User: What is the target, and where does the binder sit on it?

Advisor: It is a transposase zinc-ribbon domain-containing protein, possibly just one domain of it. The binder, a nanobody, sits against a helical stretch and a neighbouring loop. All structures and outcomes here are computed, with no experiment behind them.

User: Here are the sequences, numbered sequentially rather than by an antibody scheme.

Target: MRPETLLAKFNLKGMNYQAIHQGGRSKFSVEEQLAMVGVSWKSSPIGFLVLFVETQDCRYSRQALEKEIQSEIATLTQNWRGQRSESAFAAMVDAAIEEATHPQGTICSSCGGSGLYKTSHRQMRKCTHCEEGRVLWRPESRYVAMCSRGFICSYPIFKRYNAILEELSQWLAAKRNAAMLTLMERIEREEETYALMN

Starting nanobody: QVQLQESGGGLVQAGGSLRLSCAVSGSTLSTYDMDWYRQAPGKQRELVASLMDDGEIYYADSVKGRFTITRDNAKNTVYLQMNSLKPEDTAVYYCHAFRVTRRRGIDMSEYWGQGTQVTVSS

Predicted complex (target, then binder):
């Protein structure tokens, strides 16, 4: 069973087992599937918030995640002695979520995320600017991400804040990966138990 | 303790040249982003040039092509060569050092010099 399927069905706001439908066949009941996520998310709540934003675009999870990131910025910057920019901190909350929920990279602007372009002879060819429609996260990607969210500045000014944004991105990636591993281990254990009984 | 000491300011006619120096003591300058700022009377302090710790260089559009930032690691000194000076370049010029350290979390260090006056007469 794929963890993405379970994550897409889980509703944090309310436990509505009736809203989850299986069009195909599953060896687990709906209740068993929801329990796998419910038990697992407590091990890495921030990581599951990232996964729910990634898989469902869940507004409640995004709002909770924003608050967690704002708290982490406050911790990271408690010894900051330079000038502070509220617009920089606001932009980096959104930029960090964008990176954390797109671990394969940003959408390529040249091909629009398709990974292909059309030649003058109506042939489709591989886009030369990306990997399957995605551009991996780099310092330039983070600069663009903050600029597009209202922090317009010279590169040396961005560089001052970039250390915070890099720490946030690494922290969220670690939380996301921990949550995914916990869920995968739970699914594997439940599948082993099912195989022994059947 | 890190200290920055500017020198080389003064009065110069339009079209002239000056070289500002910033001597760094208490630390090795190569681990910092080294910047020049200026502040004209009644205006906010603005970034003029930056020599970043990875060797990249930035210039404000108003000075690009006329000003050059360099460093001498042996003398632990940063320079701003200012050519083709204009009256609008009249300001107090400040040396600035900025560094991020990530040993046990994020630690931000910022140091300013006292400033040196540059006056460009028409």
């Amino acid at each position: 069973m794929r963890p993405e399927t379970l994550l897409a069905k889980f509703n944090l706001k309310g436990m509505n087992y009736q809203a989850i439908h299986q069009g195909g066949r599953s060896k687990f009941s709906v209740e068993e599937q929801l329990a796998m996520v419910g038990v697992s998310w407590k091990s890495s709540p921030i990581g599951f918030l990232v996964l729910f934003v990634e898989t469902q675009d869940c507004r409640y999870s995004r709002q909770a995640l924003e608050k967690e990131i704002q708290s982490e910025i406050a911790t990271l910057t408690q010894n900051w002695r330079g000038q502070r920019s509220e617009s920089a901190f606001a932009a980096m909350v959104d930029a960090a979520i964008e990176e954390a929920t797109h671990p394969q990279g940003t959408i390529c602007s040249s091909c629009g995320g398709s990974g292909l372009y059309k030649t003058s002879h109506r042939q489709m060819r591989k886009c030369t600017h990306c990997e399957e429609g995605r551009v991996l996260w780099r310092p330039e990607s983070r600069y663009v991400a903050m600029c597009s969210r209202g922090f317009i500045c010279s590169y040396p000014i961005f560089k001052r804040y970039n250390a915070i944004l890099e720490e946030l991105s690494q922290w969220l990636a670690a939380k996301r990966n921990a949550a995914m591993l916990t869920l995968m281990e739970r699914i594997e254990r439940e599948e082993e138990t099912y195989a022994l009984m059947n | 303790q890190v200290q920055l000491q500017e020198s080389g300011g003064g009065l110069v006619q339009a079209g002239g040249s000056l070289r500002l120096s910033c001597a760094v003591s208490g630390s090795t300058l190569s681990t910092y982003d080294m910047d020049w700022y200026r502040q004209a009377p009644g205006k906010q302090r603005e970034l003029v040039a930056s020599l970043m710790d990875d060797g990249e260089i930035y210039y404000a559009d108003s000075v690009k092509g006329r000003f050059t930032i360099t460093r001498d690691n042996a003398k632990n000194t940063v320079y701003l060569q200012m050519n083709s000076l204009k009256p609008e370049d009249t300001a107090v010029y400040y040396c600035h050092a900025f560094r991020v350290t990530r040993r046990r979390g994020i630690d931000m260090s910022e140091y300013w010099g006292q400033g040196t006056q540059v006056t460009v007469s028409s």

Would p.Asp33Glu + p.Ile106Tyr make the complex more or less stable?

Advisor: More stable, by prediction. In CDR3, Ile106 packs against the target's Leu76, Ala163, Ile164 and Glu167. Tyrosine keeps those contacts, reaches Trp80, and hydrogen-bonds to Glu167 and the backbones of Leu76 and Ala163. In CDR1, Glu33 trades the aspartate's salt bridge with target Lys159 for one with Arg160, while the binder's Asp54 and Glu56 take over Lys159 from Asp53. Either mutation may contribute, and this becomes the working design.

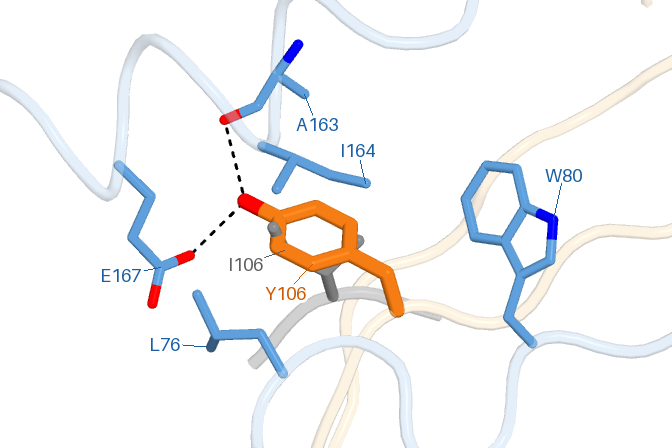
Position 106 in p.Ile106Tyr, with the old side chain gray, the new one orange, and target residues including Leu76, Trp80 and Glu167 blue. Throughout, dashed lines are the polar contacts of just the one model drawn; the discussion ignores those that don't recur across predictions.

User: Would p.Tyr106Asn be a step backward?

Advisor: Yes, predicted binding worsens sharply, and no reliable pose emerges. Asparagine can hydrogen-bond, but is probably too small to span the pocket between target Leu76 and Glu167.

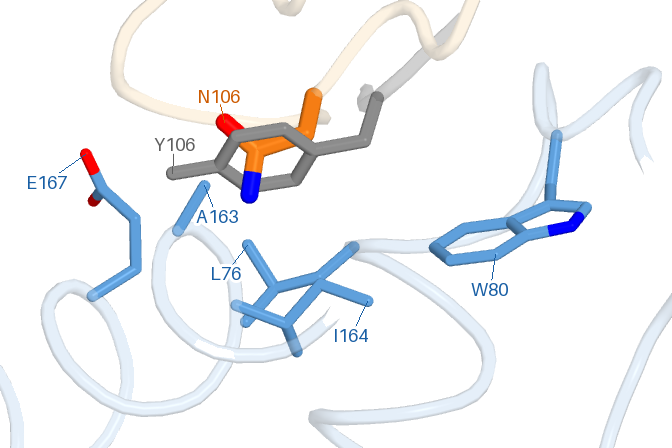
p.Tyr106Asn beside target Leu76, Trp80 and Glu167.

User: Does p.Met108Gly weaken binding?

Advisor: Yes, in the model it does. This CDR3 methionine rests on the target's Trp80 and Arg81. Glycine forms backbone hydrogen bonds with Arg81 and Gly82, which apparently cannot replace the side chain's packing. Met108 stays.

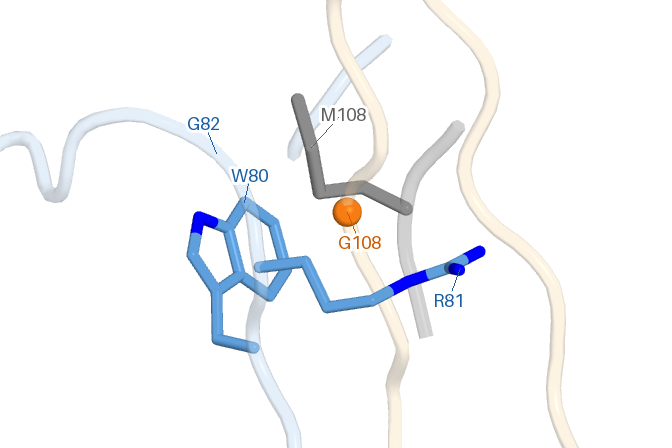
p.Met108Gly with target Trp80, Arg81 and Gly82.

User: Verdict on p.Tyr58Met + p.Asp107Leu?

Advisor: Strongly detrimental, as computed, with no dependable placement of the binder. Tyr58 in CDR2 lies against target Ser154 and Pro156, while Asp107 in CDR3 only grazes Asn79. Losing a flat ring against proline could matter, as could putting leucine beside a polar residue; the effects cannot be separated.

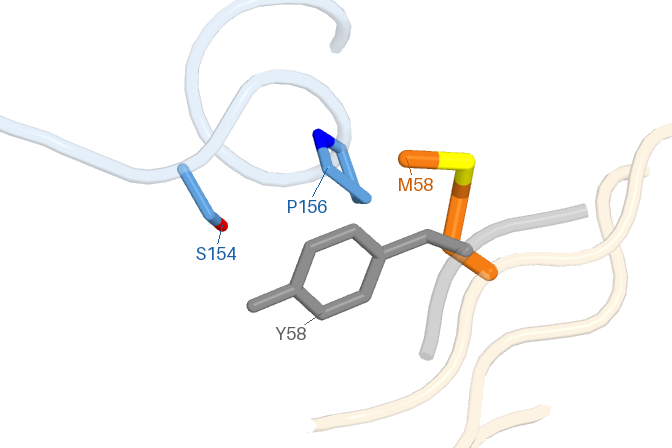
p.Tyr58Met near target Ser154 and Pro156.

User: How does p.Asp54Ser + p.Arg104Val affect recognition of the target?

Advisor: Predicted recognition suffers badly. In CDR2, Asp54's salt bridge with target Lys159 dwindles to a faint touch from serine. Position 104 in CDR3 makes no lasting contact either way. The lost charge pair is the likelier cause, though valine could alter the loop.

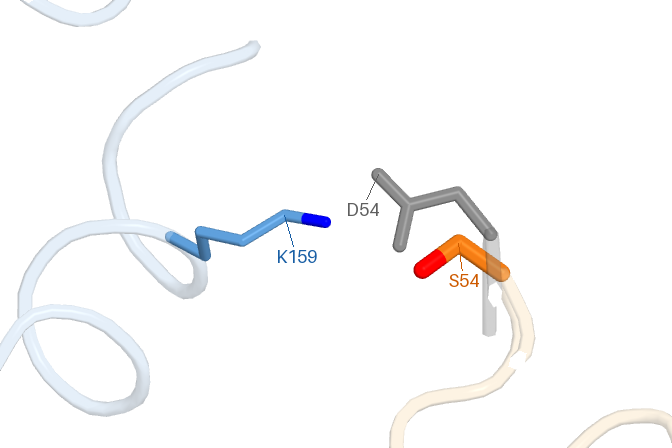
p.Asp54Ser next to target Lys159.

User: With p.Arg104Tyr + p.Tyr106Asp, is the complex more or less stable?

Advisor: Far less stable, the prediction says, and the pose is uncertain. Arg104 has no regular contact to lose, so suspicion falls on Asp106, which removes the ring and would put negative charge near target Glu167.

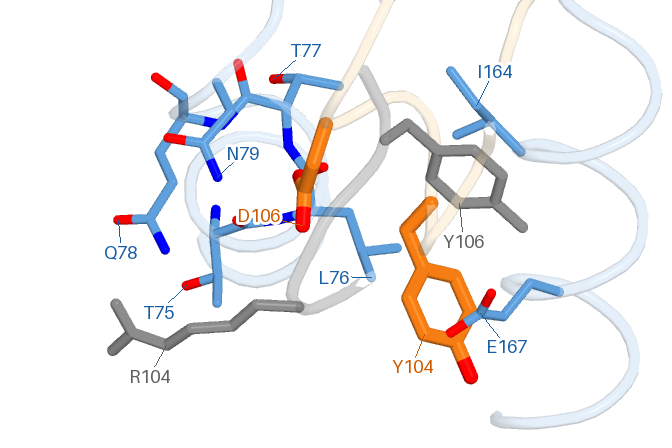
p.Arg104Tyr + p.Tyr106Asp laid onto the earlier design's pose, with target Leu76, Asn79 and Glu167.

User: Is p.Tyr106Arg + p.Met108Tyr a step backward?

Advisor: Yes, a large predicted one, leaving no trustworthy pose. Both original side chains pack against target Trp80. Arginine might pair with Glu167 but probably suits the hydrophobic pocket poorly, and the bulkier Tyr108 may add to the trouble.

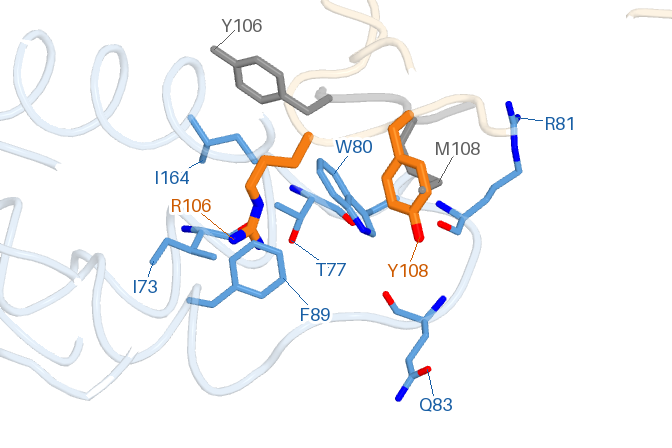
p.Tyr106Arg + p.Met108Tyr overlaid on the earlier design's pose, with target Trp80, Arg81 and Ile164.

User: Does p.Tyr58Phe + p.Tyr106Leu weaken binding?

Advisor: Yes, greatly, according to the model. Phe58 preserves the contacts with target Ser154 and Pro156. Leu106 keeps the backbone bond to Leu76 but loses packing on Leu76 and Trp80, plus the hydrogen bonds to Ala163 and Glu167. That suggests hydrophobicity alone is insufficient at 106.

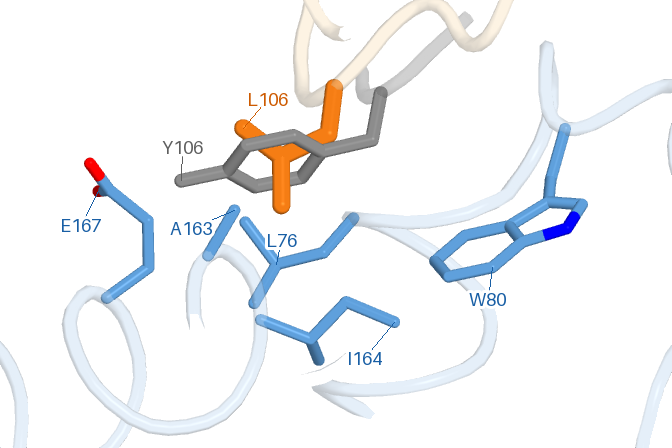
p.Tyr106Leu among target Leu76, Trp80 and Glu167.

User: Your verdict on p.Val100Thr + p.Tyr106Arg?

Advisor: Predicted to be very detrimental, with no convincing pose. Val100 in CDR3 touches target Trp80, and threonine makes that contact more polar. Arg106 is common to two such variants, which implicates it without clearing threonine.

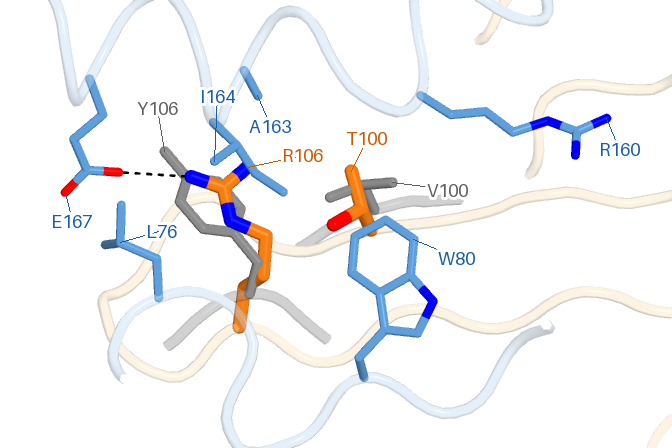
p.Val100Thr + p.Tyr106Arg near target Trp80, Arg160 and Glu167.

User: What does p.Gly105Thr + p.Tyr106Ser do to recognition?

Advisor: Modelled recognition falls steeply, and the binder finds no settled position. Gly105 in CDR3 merely brushes target Leu76 and Asn79. Serine would leave the tyrosine's pocket mostly empty, so this says little about threonine at 105.

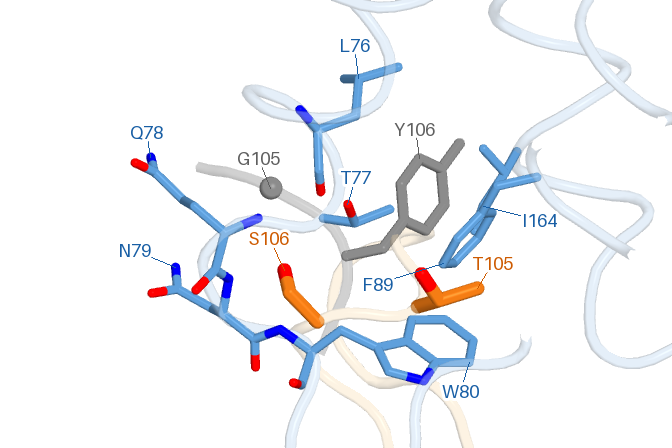
p.Gly105Thr + p.Tyr106Ser placed on the earlier design's pose, with target Leu76, Asn79 and Trp80.

User: Would p.Gly105Ile + p.Asp107Glu leave the complex more or less stable?

Advisor: More stable, as computed. Where glycine hardly makes contact, Ile105 packs against the target's Leu76, Gln78 and Asn79. Glu107, one carbon longer than aspartate, now packs on Asn79 and hydrogen-bonds to it. Both plausibly help grip this loop, and both join the working design.

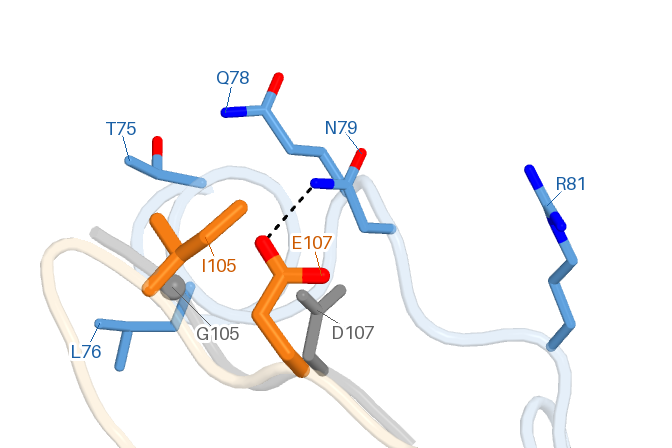
p.Gly105Ile + p.Asp107Glu with target Leu76, Gln78 and Asn79.

User: Would p.Tyr106Phe set the binder back?

Advisor: Yes, predicted binding worsens. Phenylalanine retains all the packing and the backbone bond to target Leu76, but loses the hydrogen bonds to Glu167 and the Ala163 backbone. Only the hydroxyl is missing, so it appears to contribute beyond the ring. Tyr106 stays.

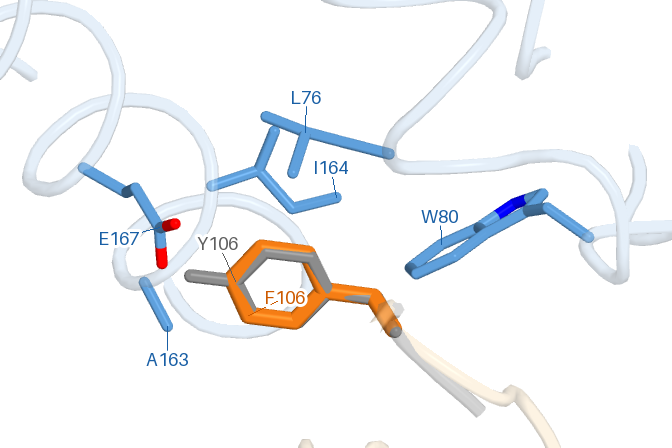
p.Tyr106Phe among target Ala163, Ile164 and Glu167.

User: Does p.Tyr58Trp weaken binding?

Advisor: No, it is predicted to strengthen it. Tryptophan touches the same target residues, Ser154 and Pro156, perhaps covering them more fully with its broader ring. The gain comes despite the binder's Glu56 approaching the like-charged target Glu140. Trp58 enters the working design.

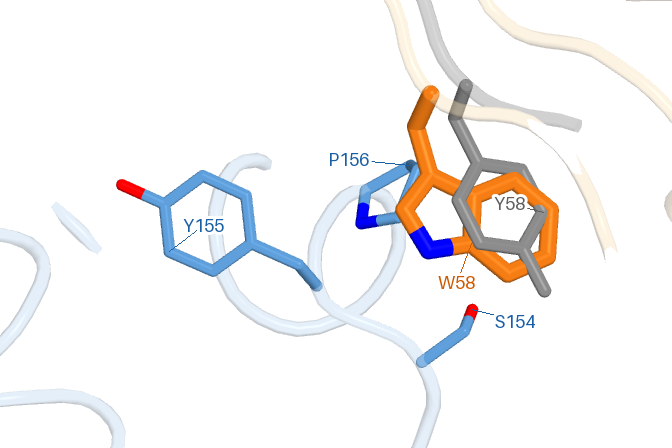
p.Tyr58Trp beside target Ser154, Tyr155 and Pro156.

User: Verdict on p.Val100Ile?

Advisor: Detrimental, in the prediction. Both residues pack against target Trp80, so the contacts don't explain it. The extra carbon may crowd a snug space, and valine stays.

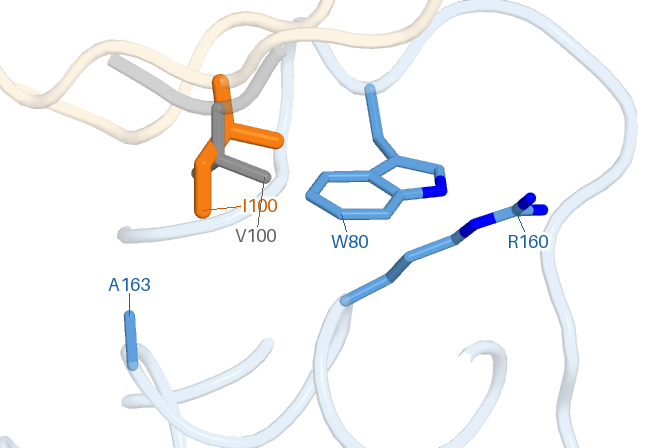
p.Val100Ile with target Trp80, Arg160 and Ala163.

User: How is recognition affected by p.Ser50Ala?

Advisor: Predicted recognition looks essentially the same. Either small CDR2 side chain sits against target Pro156, so the hydroxyl seems dispensable. The working design keeps serine.

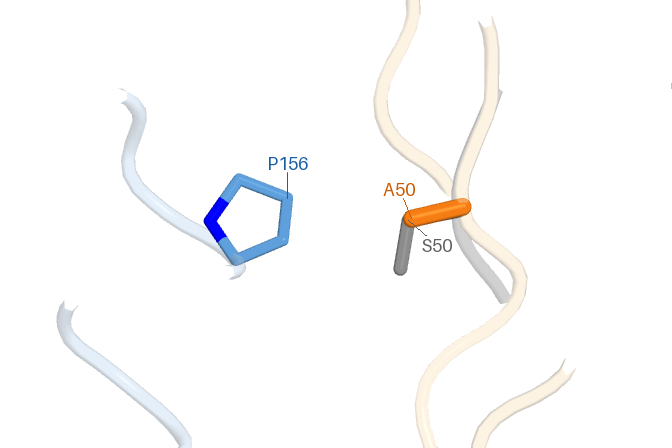
p.Ser50Ala against target Pro156.

User: Is the complex more or less stable with p.Phe98Val?

Advisor: About equally stable, as modelled. At this CDR3 position, valine keeps the contact with target Arg160 but loses Trp80. The binder's Val100 picks up Arg160, perhaps compensating, while Tyr106 and Glu107 shed some packing. Phe98 is retained.

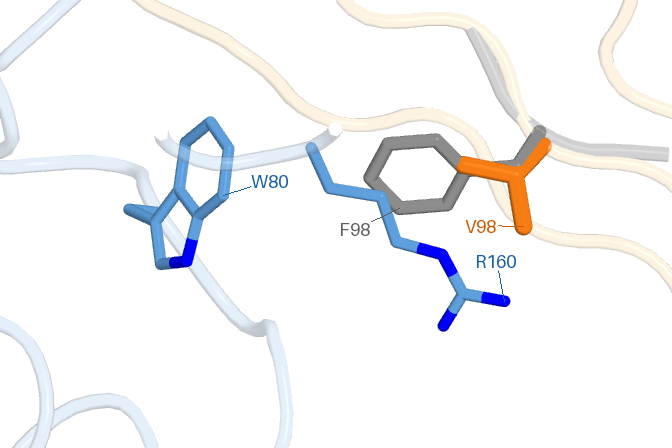
p.Phe98Val near target Trp80 and Arg160.

User: Is p.Ile105Pro a step backward?

Advisor: Yes, computed binding worsens. Proline touches target Asn79 but gives up Leu76 and Gln78. The binder's Arg104 gains salt bridges with target Glu72 and Glu167, while Arg102 loses its own with Glu167. Lost packing and a constrained backbone probably outweigh those gains, so Ile105 stays.

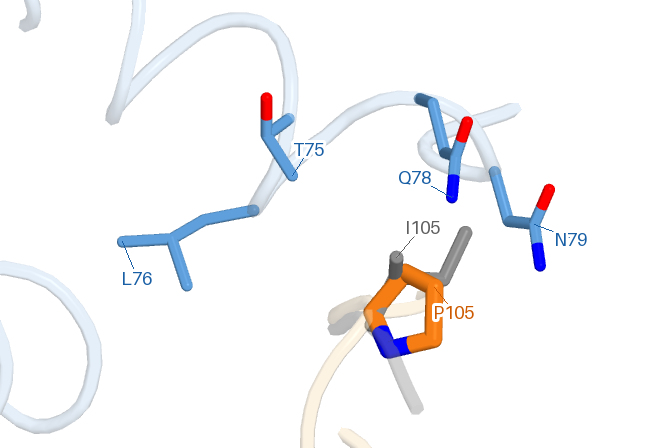
p.Ile105Pro with target Leu76, Gln78 and Asn79.

User: Does p.Phe98Glu + p.Tyr106Leu weaken binding?

Advisor: Yes, the predicted loss is large. Glu98 gives up target Trp80 and forms a salt bridge with Arg160, but the binder's Glu33, Asp35 and Tyr37 all lose their bonds to that arginine. Leu106 again lacks tyrosine's side-chain hydrogen bonds and its packing on Leu76. Either mutation could be responsible.

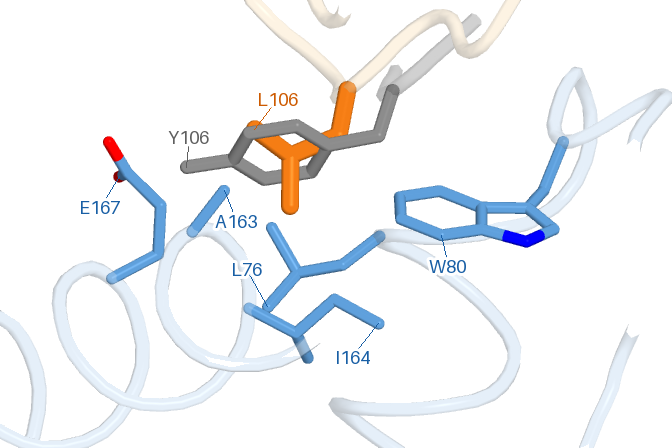
p.Tyr106Leu surrounded by target Leu76, Trp80 and Glu167.

User: Which design comes out best?

Advisor: The one carrying p.Asp33Glu + p.Tyr58Trp + p.Gly105Ile + p.Ile106Tyr + p.Asp107Glu. It is predicted to bind far better than the start, with a confidently modelled interface.

Final nanobody: QVQLQESGGGLVQAGGSLRLSCAVSGSTLSTYEMDWYRQAPGKQRELVASLMDDGEIWYADSVKGRFTITRDNAKNTVYLQMNSLKPEDTAVYYCHAFRVTRRRIYEMSEYWGQGTQVTVSS

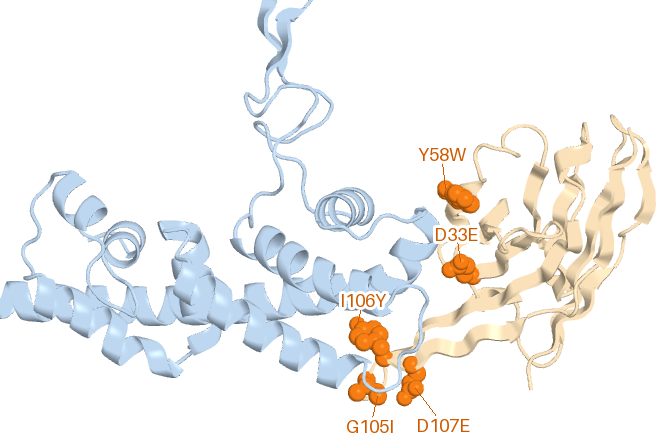
The whole final complex, with the target pale blue, the binder pale orange and side chains that differ from the start as orange spheres.

User: What does this target want from a binder?

Advisor: Above all, the predictions favor tyrosine at 106, its ring packed among target Leu76, Trp80 and Ile164 and its hydroxyl bonded to Ala163 and Glu167. Around it, they favor Ile105, Glu107 and Met108 along the target loop, and a compact valine at 100 against Trp80.

They also favor a broad aromatic at 58 over target Pro156, and acids facing the basic residues: Glu33 and Asp35, helped by framework Tyr37, for Arg160, and Asp54 and Glu56 for Lys159. Position 50 tolerates alanine, and 98 tolerates valine.

Avoid replacing Tyr106, even with phenylalanine, and avoid glycine at 108, proline at 105 and isoleucine at 100. Removing the charge at 54 or adding one at 98 also looks risky, though each appears only alongside another mutation.